The target was an anti-sigma factor antagonist from the Terrabacteria group.

Target sequence: MEFGEQDAGTYMTLAPEGRLNLISAPPLKARVDDLVREGRTRVVVDLGAVDHIDSSGLGALVGGLKAARQAGGDLRIARAGEQVRAVLKLTNLDRILVPYRTVEEAGHDW

Starting minibinder sequence: SYTKEQIIKKFEEIAKSEDPYIREHGKKLLALAKLAHANAQSGEPDIAGFGKRVIDIFNEFIKNGEKPSQATDKRDKLLIDFVNN

Structure prediction before any mutation:
């Protein structure tokens, strides 16, 4: 399954939609891995169209973050909604995945 | 060692505590346990290993009667080490 992608020049944006769960998380993680393998190690995940994330989705974001950082880049998230922000706060994941207000802000220093 | 279902049930009981402080820690522990078990099911060995180490922290928490903050602090330190190394 494909989701929105945009090449911003110095970083890539991935834009999943709906629920980020056991079904949709593996394709997202796989795409991050492919981008990293291709040398695109700076990734913004635009969560503006995501209304729900569960443990599988969070695991994919953590795994993607680790993969990008190991390659010398980073993975950032943007436009997280209320449910996503609440779960990030509850799990202390907001310490490593700061929810930027906009995609442009997440990529500002890239 | 406790099963996934036993850990979840114990943390659900904490999350229903009449004490608001204990209840909020229980909600955090429950969310972290679900995340750790999802990580442990990952097809990527280092993510699965991280998840299993977090599950070990929670087993020790339950077994030894640790404070919830001790368990979450240990997990948070492990997470930061994991994503940076």
């Amino acid at each position: 399954m494909e989701f929105g992608e945009q090449d911003a020049g110095t970083y890539m944006t991935l834009a999943p939609e709906g629920r980020l769960n056991l079904i949709s998380a593996p394709p997202l993680k796989a795409r991050v891995d492919d981008l990293v393998r291709e040398g695109r190690t700076r990734v913004v995940v635009d969560l503006g169209a995501v209304d729900h994330i569960d443990s599988s989705g969070l695991g994919a974001l953590v795994g993607g973050l680790k993969a990008a950082r190991q390659a010398g880049g980073d993975l950032r998230i943007a436009r997280a909604g209320e449910q996503v922000r609440a779960v990030l706060k509850l799990t202390n994941l907001d310490r490593i995945l700061v929810p930027y207000r906009t995609v442009e802000e997440a990529g500002h220093d890239w | 060692s406790y099963t996934k279902e036993q850990i979840i049930k114990k943390f659900e009981e904490i999350a229903k505590s009449e004490d608001p402080y204990i209840r909020e820690h229980g909600k955090k522990l429950l969310a972290l346990a679900k995340l750790a078990h999802a990580n442990a099911q990952s097809g990527e060995p280092d993510i699965a290993g991280f998840g299993k180490r977090v599950i070990d922290i929670f087993n020790e928490f339950i077994k030894n009667g640790e404070k919830p903050s001790q368990a979450t602090d240990k997990r948070d330190k492990l997470l930061i080490d994991f994503v940076n190394n």

All structures and changes in binding were predicted computationally rather than measured.

## Design 1: F82->W

The substitution F82->W enlarged a ring in the binder's fourth helix that lay against target V62 and K66. Predicted binding strength grew, and this variant became the working design. Tryptophan kept the same partners, including a backbone hydrogen bond to K66, so the contacts did not explain the gain.

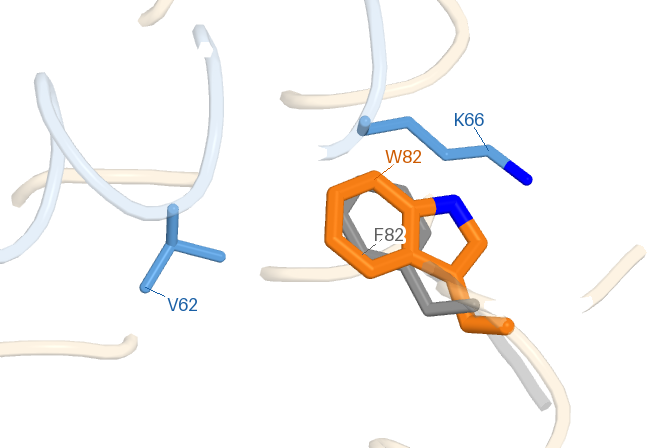
F82->W beside target V62 and K66, with the old side chain gray, the new one orange and target residues blue. The close-ups each come from a single predicted structure, whose polar contacts are dashed; the text follows the consensus of the predictions, so the two can differ.

## Design 2: R75->L

R75->L replaced a fourth-helix arginine that hydrogen-bonded to the backbone of target T91. The modeled complex suggested much looser binding than in the working design. Leucine made no lasting contact, and its inability to donate that hydrogen bond probably accounted for the loss.

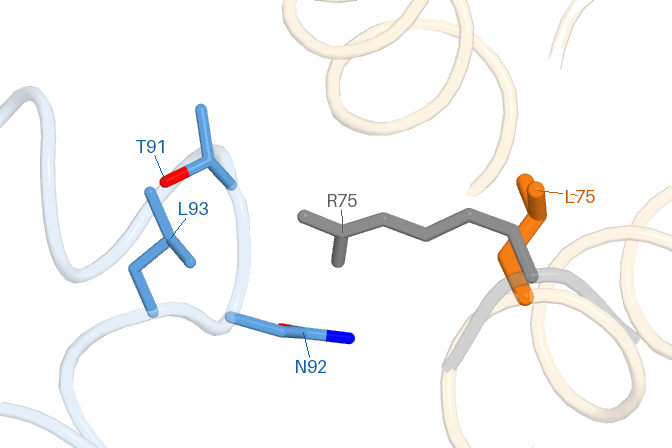
R75->L beside target T91, N92 and L93.

## Design 3: L35->E and E44->D

L35->E altered a second-helix leucine resting on target L58 and L93, while E44->D shortened a loop residue salt-bridged to target K29. When the pair was modeled, the complex was greatly destabilized. The binder sat differently, with E35 grazing target G59 and D44 pairing with target R69. A charge may have been poorly tolerated among the leucines, although neither substitution was tested alone.

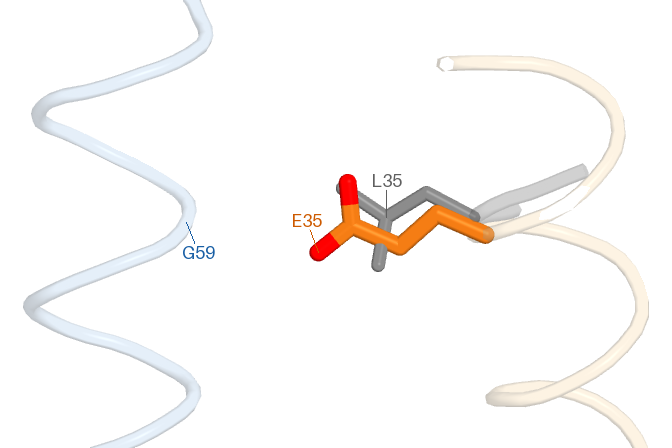
L35->E near target G59, with the old binder superimposed on the new pose.

## Design 4: R75->L and N85->E

R75->L, at the arginine bonded to target T91, was combined with N85->E at the binder's terminus, which brushed target K66 and Q70. Predicted binding strength shrank sharply. L75 again lacked a stable partner and E85 only skimmed K66, so losing the arginine was probably sufficient explanation.

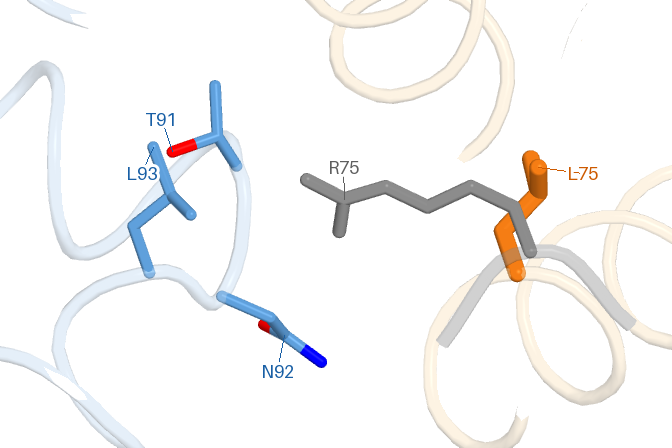
R75->L near target T91, N92 and L93.

## Design 5: K28->Y and W82->F

K28->Y changed a second-helix lysine lying on target L90, and W82->F restored the smaller ring against target V62 and K66. The model suggested that together they loosened binding severely. Both residues retained those partners. Undoing the earlier tryptophan substitution may have contributed, but the contacts did not account for so large a decline.

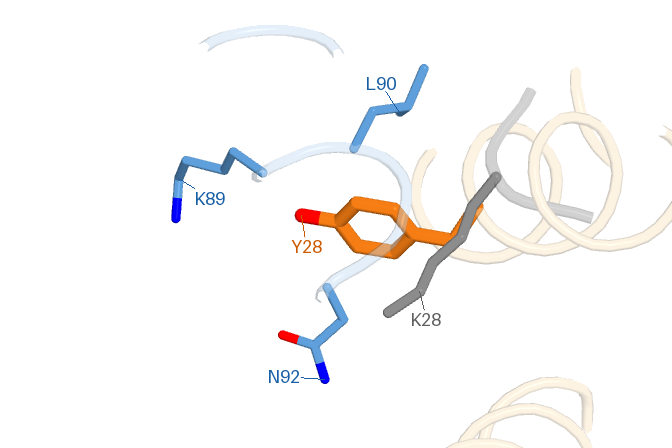
K28->Y beside target K89, L90 and N92.

## Design 6: K27->I

K27->I replaced a second-helix lysine in marginal contact with target L90. When it was modeled, the complex was destabilized. Isoleucine was equally peripheral, but contacts shifted elsewhere: binder L32 and R75 both lost their hold on target T91, suggesting an indirect effect.

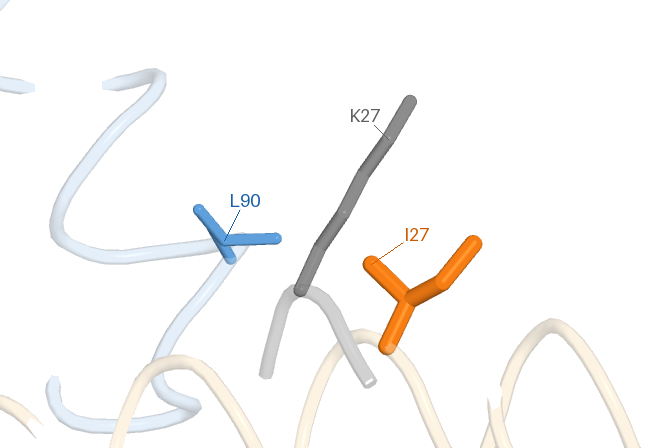
K27->I beside target L90.

## Design 7: N39->W

N39->W placed a large aromatic group in the second helix, where asparagine had scarcely reached target G59. For this variant, predicted binding strengthened, and the substitution joined the working design. W39 hydrogen-bonded to the backbone of target S55 and packed against S55, L58, G59, V62 and L93. The ring probably filled space over the glycine and covered the nonpolar surface around it.

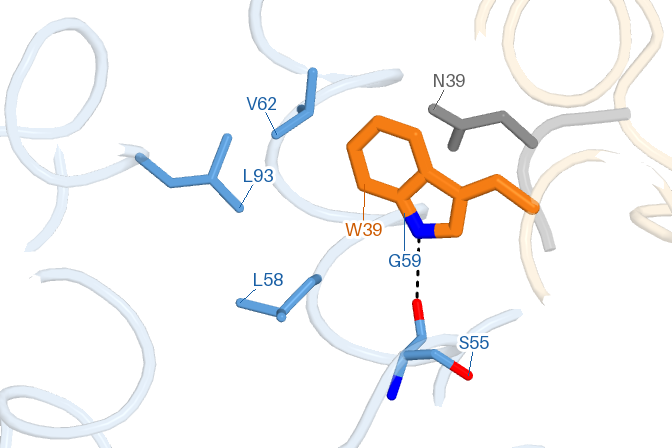
N39->W among target S55, L58, G59, V62 and L93.

## Design 8: V83->L and N84->S

In the fourth helix, V83->L enlarged a residue touching target L65 and I96, and N84->S shortened one hydrogen-bonded to target R69. The modeled complex suggested essentially unchanged binding, and neither was retained. L83 additionally reached target K66, whereas S84 lost the hydrogen bond. The effects may have been small or may have offset each other.

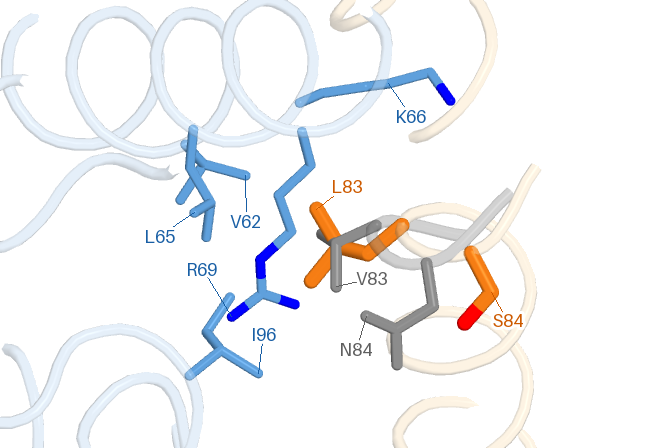
V83->L and N84->S near target L65, K66, R69 and I96.

## Design 9: W39->F and W82->F

W39->F reduced the ring spanning target S55, L58, G59, V62 and L93, and W82->F reduced the one on target V62 and K66. When both were modeled, the complex was largely unaffected, and the working design kept its tryptophans. F82 preserved its contacts, while F39 held only L58 and G59. Aromatic cover of these two residues may therefore have mattered more than the hydrogen bond to S55.

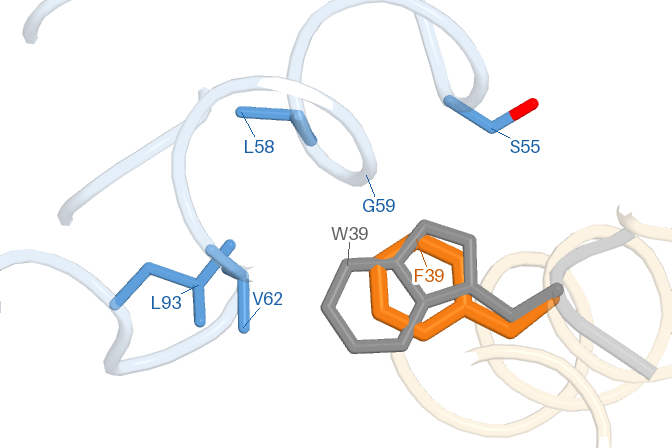
W39->F among target S55, L58, G59, V62 and L93.

## Design 10: K28->Y

K28->Y alone replaced a lysine that now hydrogen-bonded to target N92 and the backbone of K89 and L90. Predicted binding strength persisted, and lysine was kept. Tyrosine lay against L90 and N92, perhaps compensating for the lost bonds with packing. The decline in design 5 thus appeared to depend on the rest of that sequence.

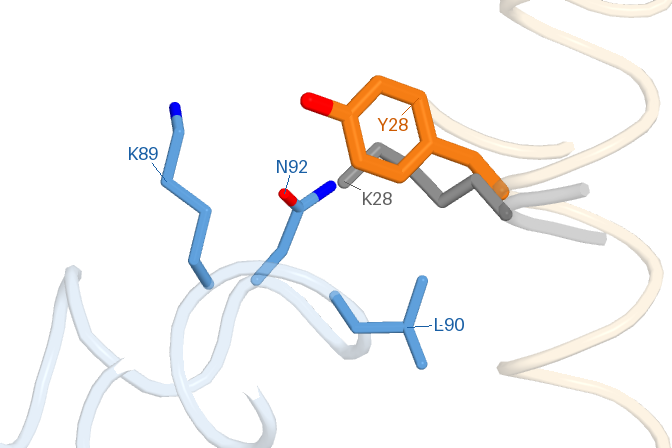
K28->Y near target K89, L90 and N92.

## Design 11: E44->K

E44->K reversed the charge of the binder loop residue paired with target K29. The model suggested no appreciable change in binding, and the working design stood. K44 found no consistent partner, implying that the salt bridge had contributed little, as is common for exposed ion pairs.

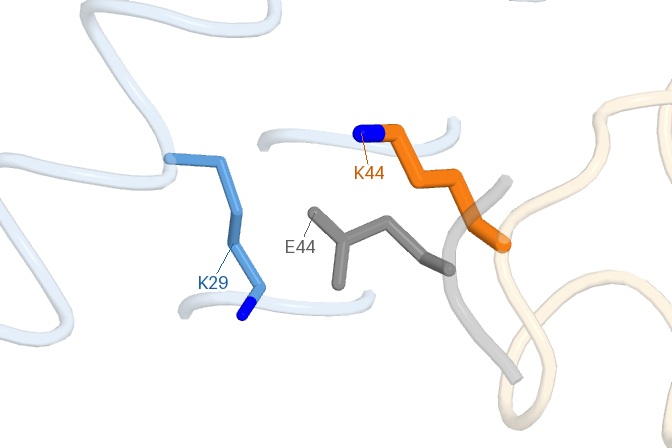
E44->K near target K29.

## Design 12: L35->F

L35->F enlarged the second-helix leucine, which now contacted target S55 and T91. When it was modeled, the complex lost stability. Phenylalanine kept both partners and added target L58 and V87. The longer contact list did not explain the loss, though a rigid ring may have fitted less comfortably than leucine.

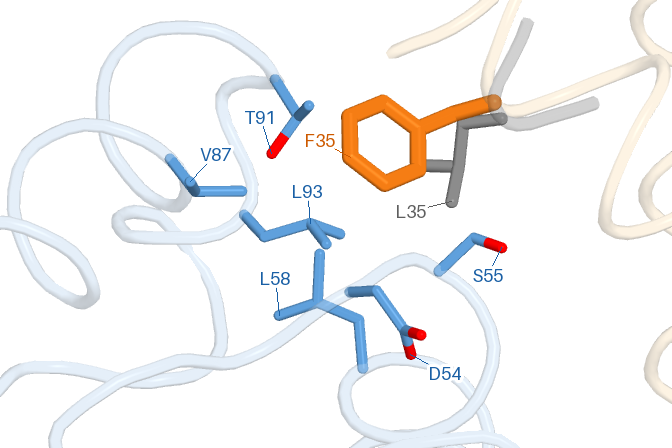
L35->F among target S55, L58, V87 and T91.

## Design 13: L32->I and T72->L

L32->I reshaped a second-helix residue on target T91, and T72->L replaced a fourth-helix threonine with no regular target contact. Predicted binding strength increased, and both entered the working design. I32 stayed on T91, L72 lightly touched target N92, and binder L35 regained target L58. Subtle repacking was a plausible cause, but neither substitution could be credited separately.

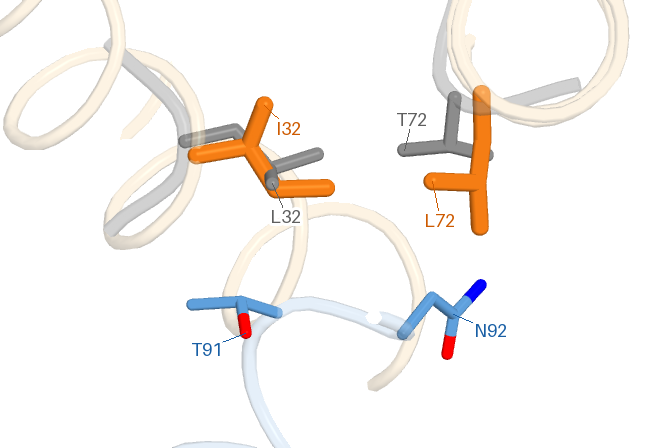
L32->I and T72->L beside target T91 and N92.

## Design 14: L79->Y

L79->Y exchanged a fourth-helix leucine nestled against target L93 and I96. The modeled complex suggested looser binding than in the working design. Tyrosine met the same residues, so any explanation was tentative, but its bulk or polar hydroxyl may have suited this aliphatic patch poorly.

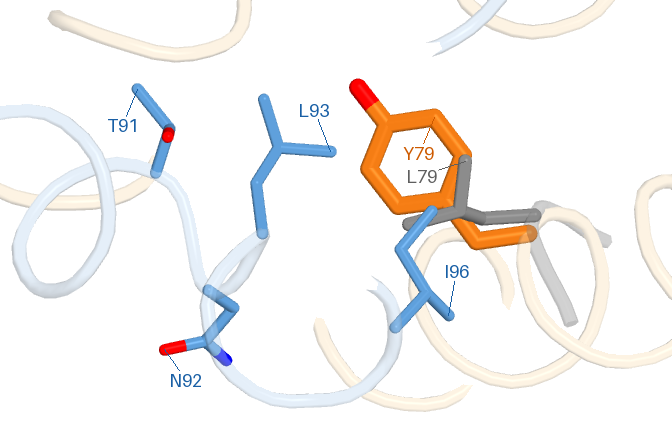
L79->Y beside target T91, N92, L93 and I96.

## Design 15: W82->F

W82->F alone returned phenylalanine to the position facing target V62 and K66. When it was modeled, the complex was about as stable as before, and tryptophan was retained. The ring's contacts were unchanged, and binder D46 gained a contact with K66. The advantage seen in design 1 apparently depended on the surrounding interface.

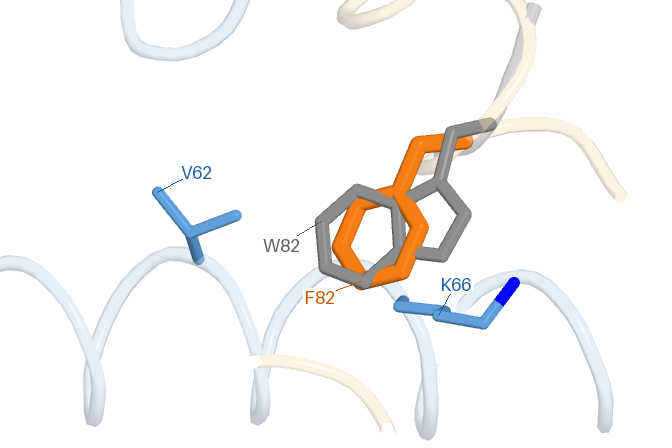
W82->F beside target V62 and K66.

## Design 16: W39->N and E44->Q

W39->N removed the ring covering target S55, L58, G59 and V62, while E44->Q neutralized a loop residue by now only grazing target K29. Predicted binding strength fell. Q44 hydrogen-bonded to K29, but N39 hardly reached S55 and G59. Given designs 7 and 11, the lost aromatic packing was the likelier cause.

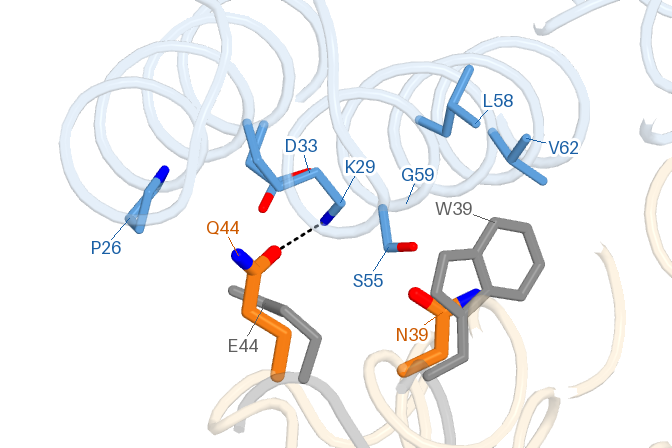
W39->N and E44->Q with target K29, S55, L58, G59 and V62.

## Design 17: L35->F and R75->L

L35->F replaced the leucine on target S55, L58 and T91, and R75->L replaced the arginine bonded to the T91 backbone. The model suggested far looser binding. F35 added target V87, while L75 again lost contact. Each substitution had been unfavorable alone, and the size of the decline resembled that of removing the arginine.

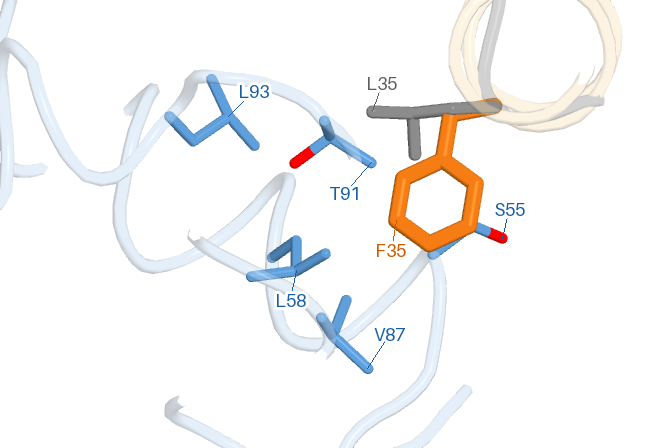
L35->F among target S55, L58, V87, T91 and L93.

## The final design and the target's preferences

Design 13 ranked highest, with predicted binding far stronger than that of the starting binder. It carried L32->I, N39->W, T72->L and F82->W.

Final sequence: SYTKEQIIKKFEEIAKSEDPYIREHGKKLLAIAKLAHAWAQSGEPDIAGFGKRVIDIFNEFIKNGEKPSQALDKRDKLLIDWVNN

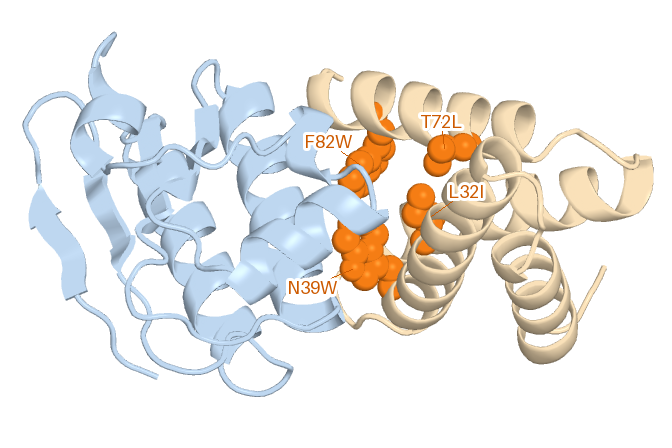
The final complex, with the target pale blue, the binder pale orange and side chains differing from the start as orange spheres.

The predictions favored a binder whose second and fourth helices combined nonpolar packing with a polar anchor. The clearest preference was for arginine at binder position 75, bonded to the backbone of target T91. An aromatic residue at 39 was favored over target L58 and G59, as was leucine at 35, near target L58 and T91, and at 79, against target L93 and I96. Position 82 accepted either tryptophan or phenylalanine on target V62 and K66 in the final background, and binder I32 and L72 were favored as a pair. Binder D76 engaged target N92 and R95 but was never varied.

Binder position 44 tolerated charge reversal, 83 and 84 tolerated a modest joint change, and 28 accepted tyrosine in one background. The predictions disfavored leucine at 75, aromatic rings at 35 or 79, asparagine at 39, isoleucine at 27 and, less certainly, a negative charge at 35. Added bulk appeared useful where a side chain fell short of the target, but costly where leucine already fitted.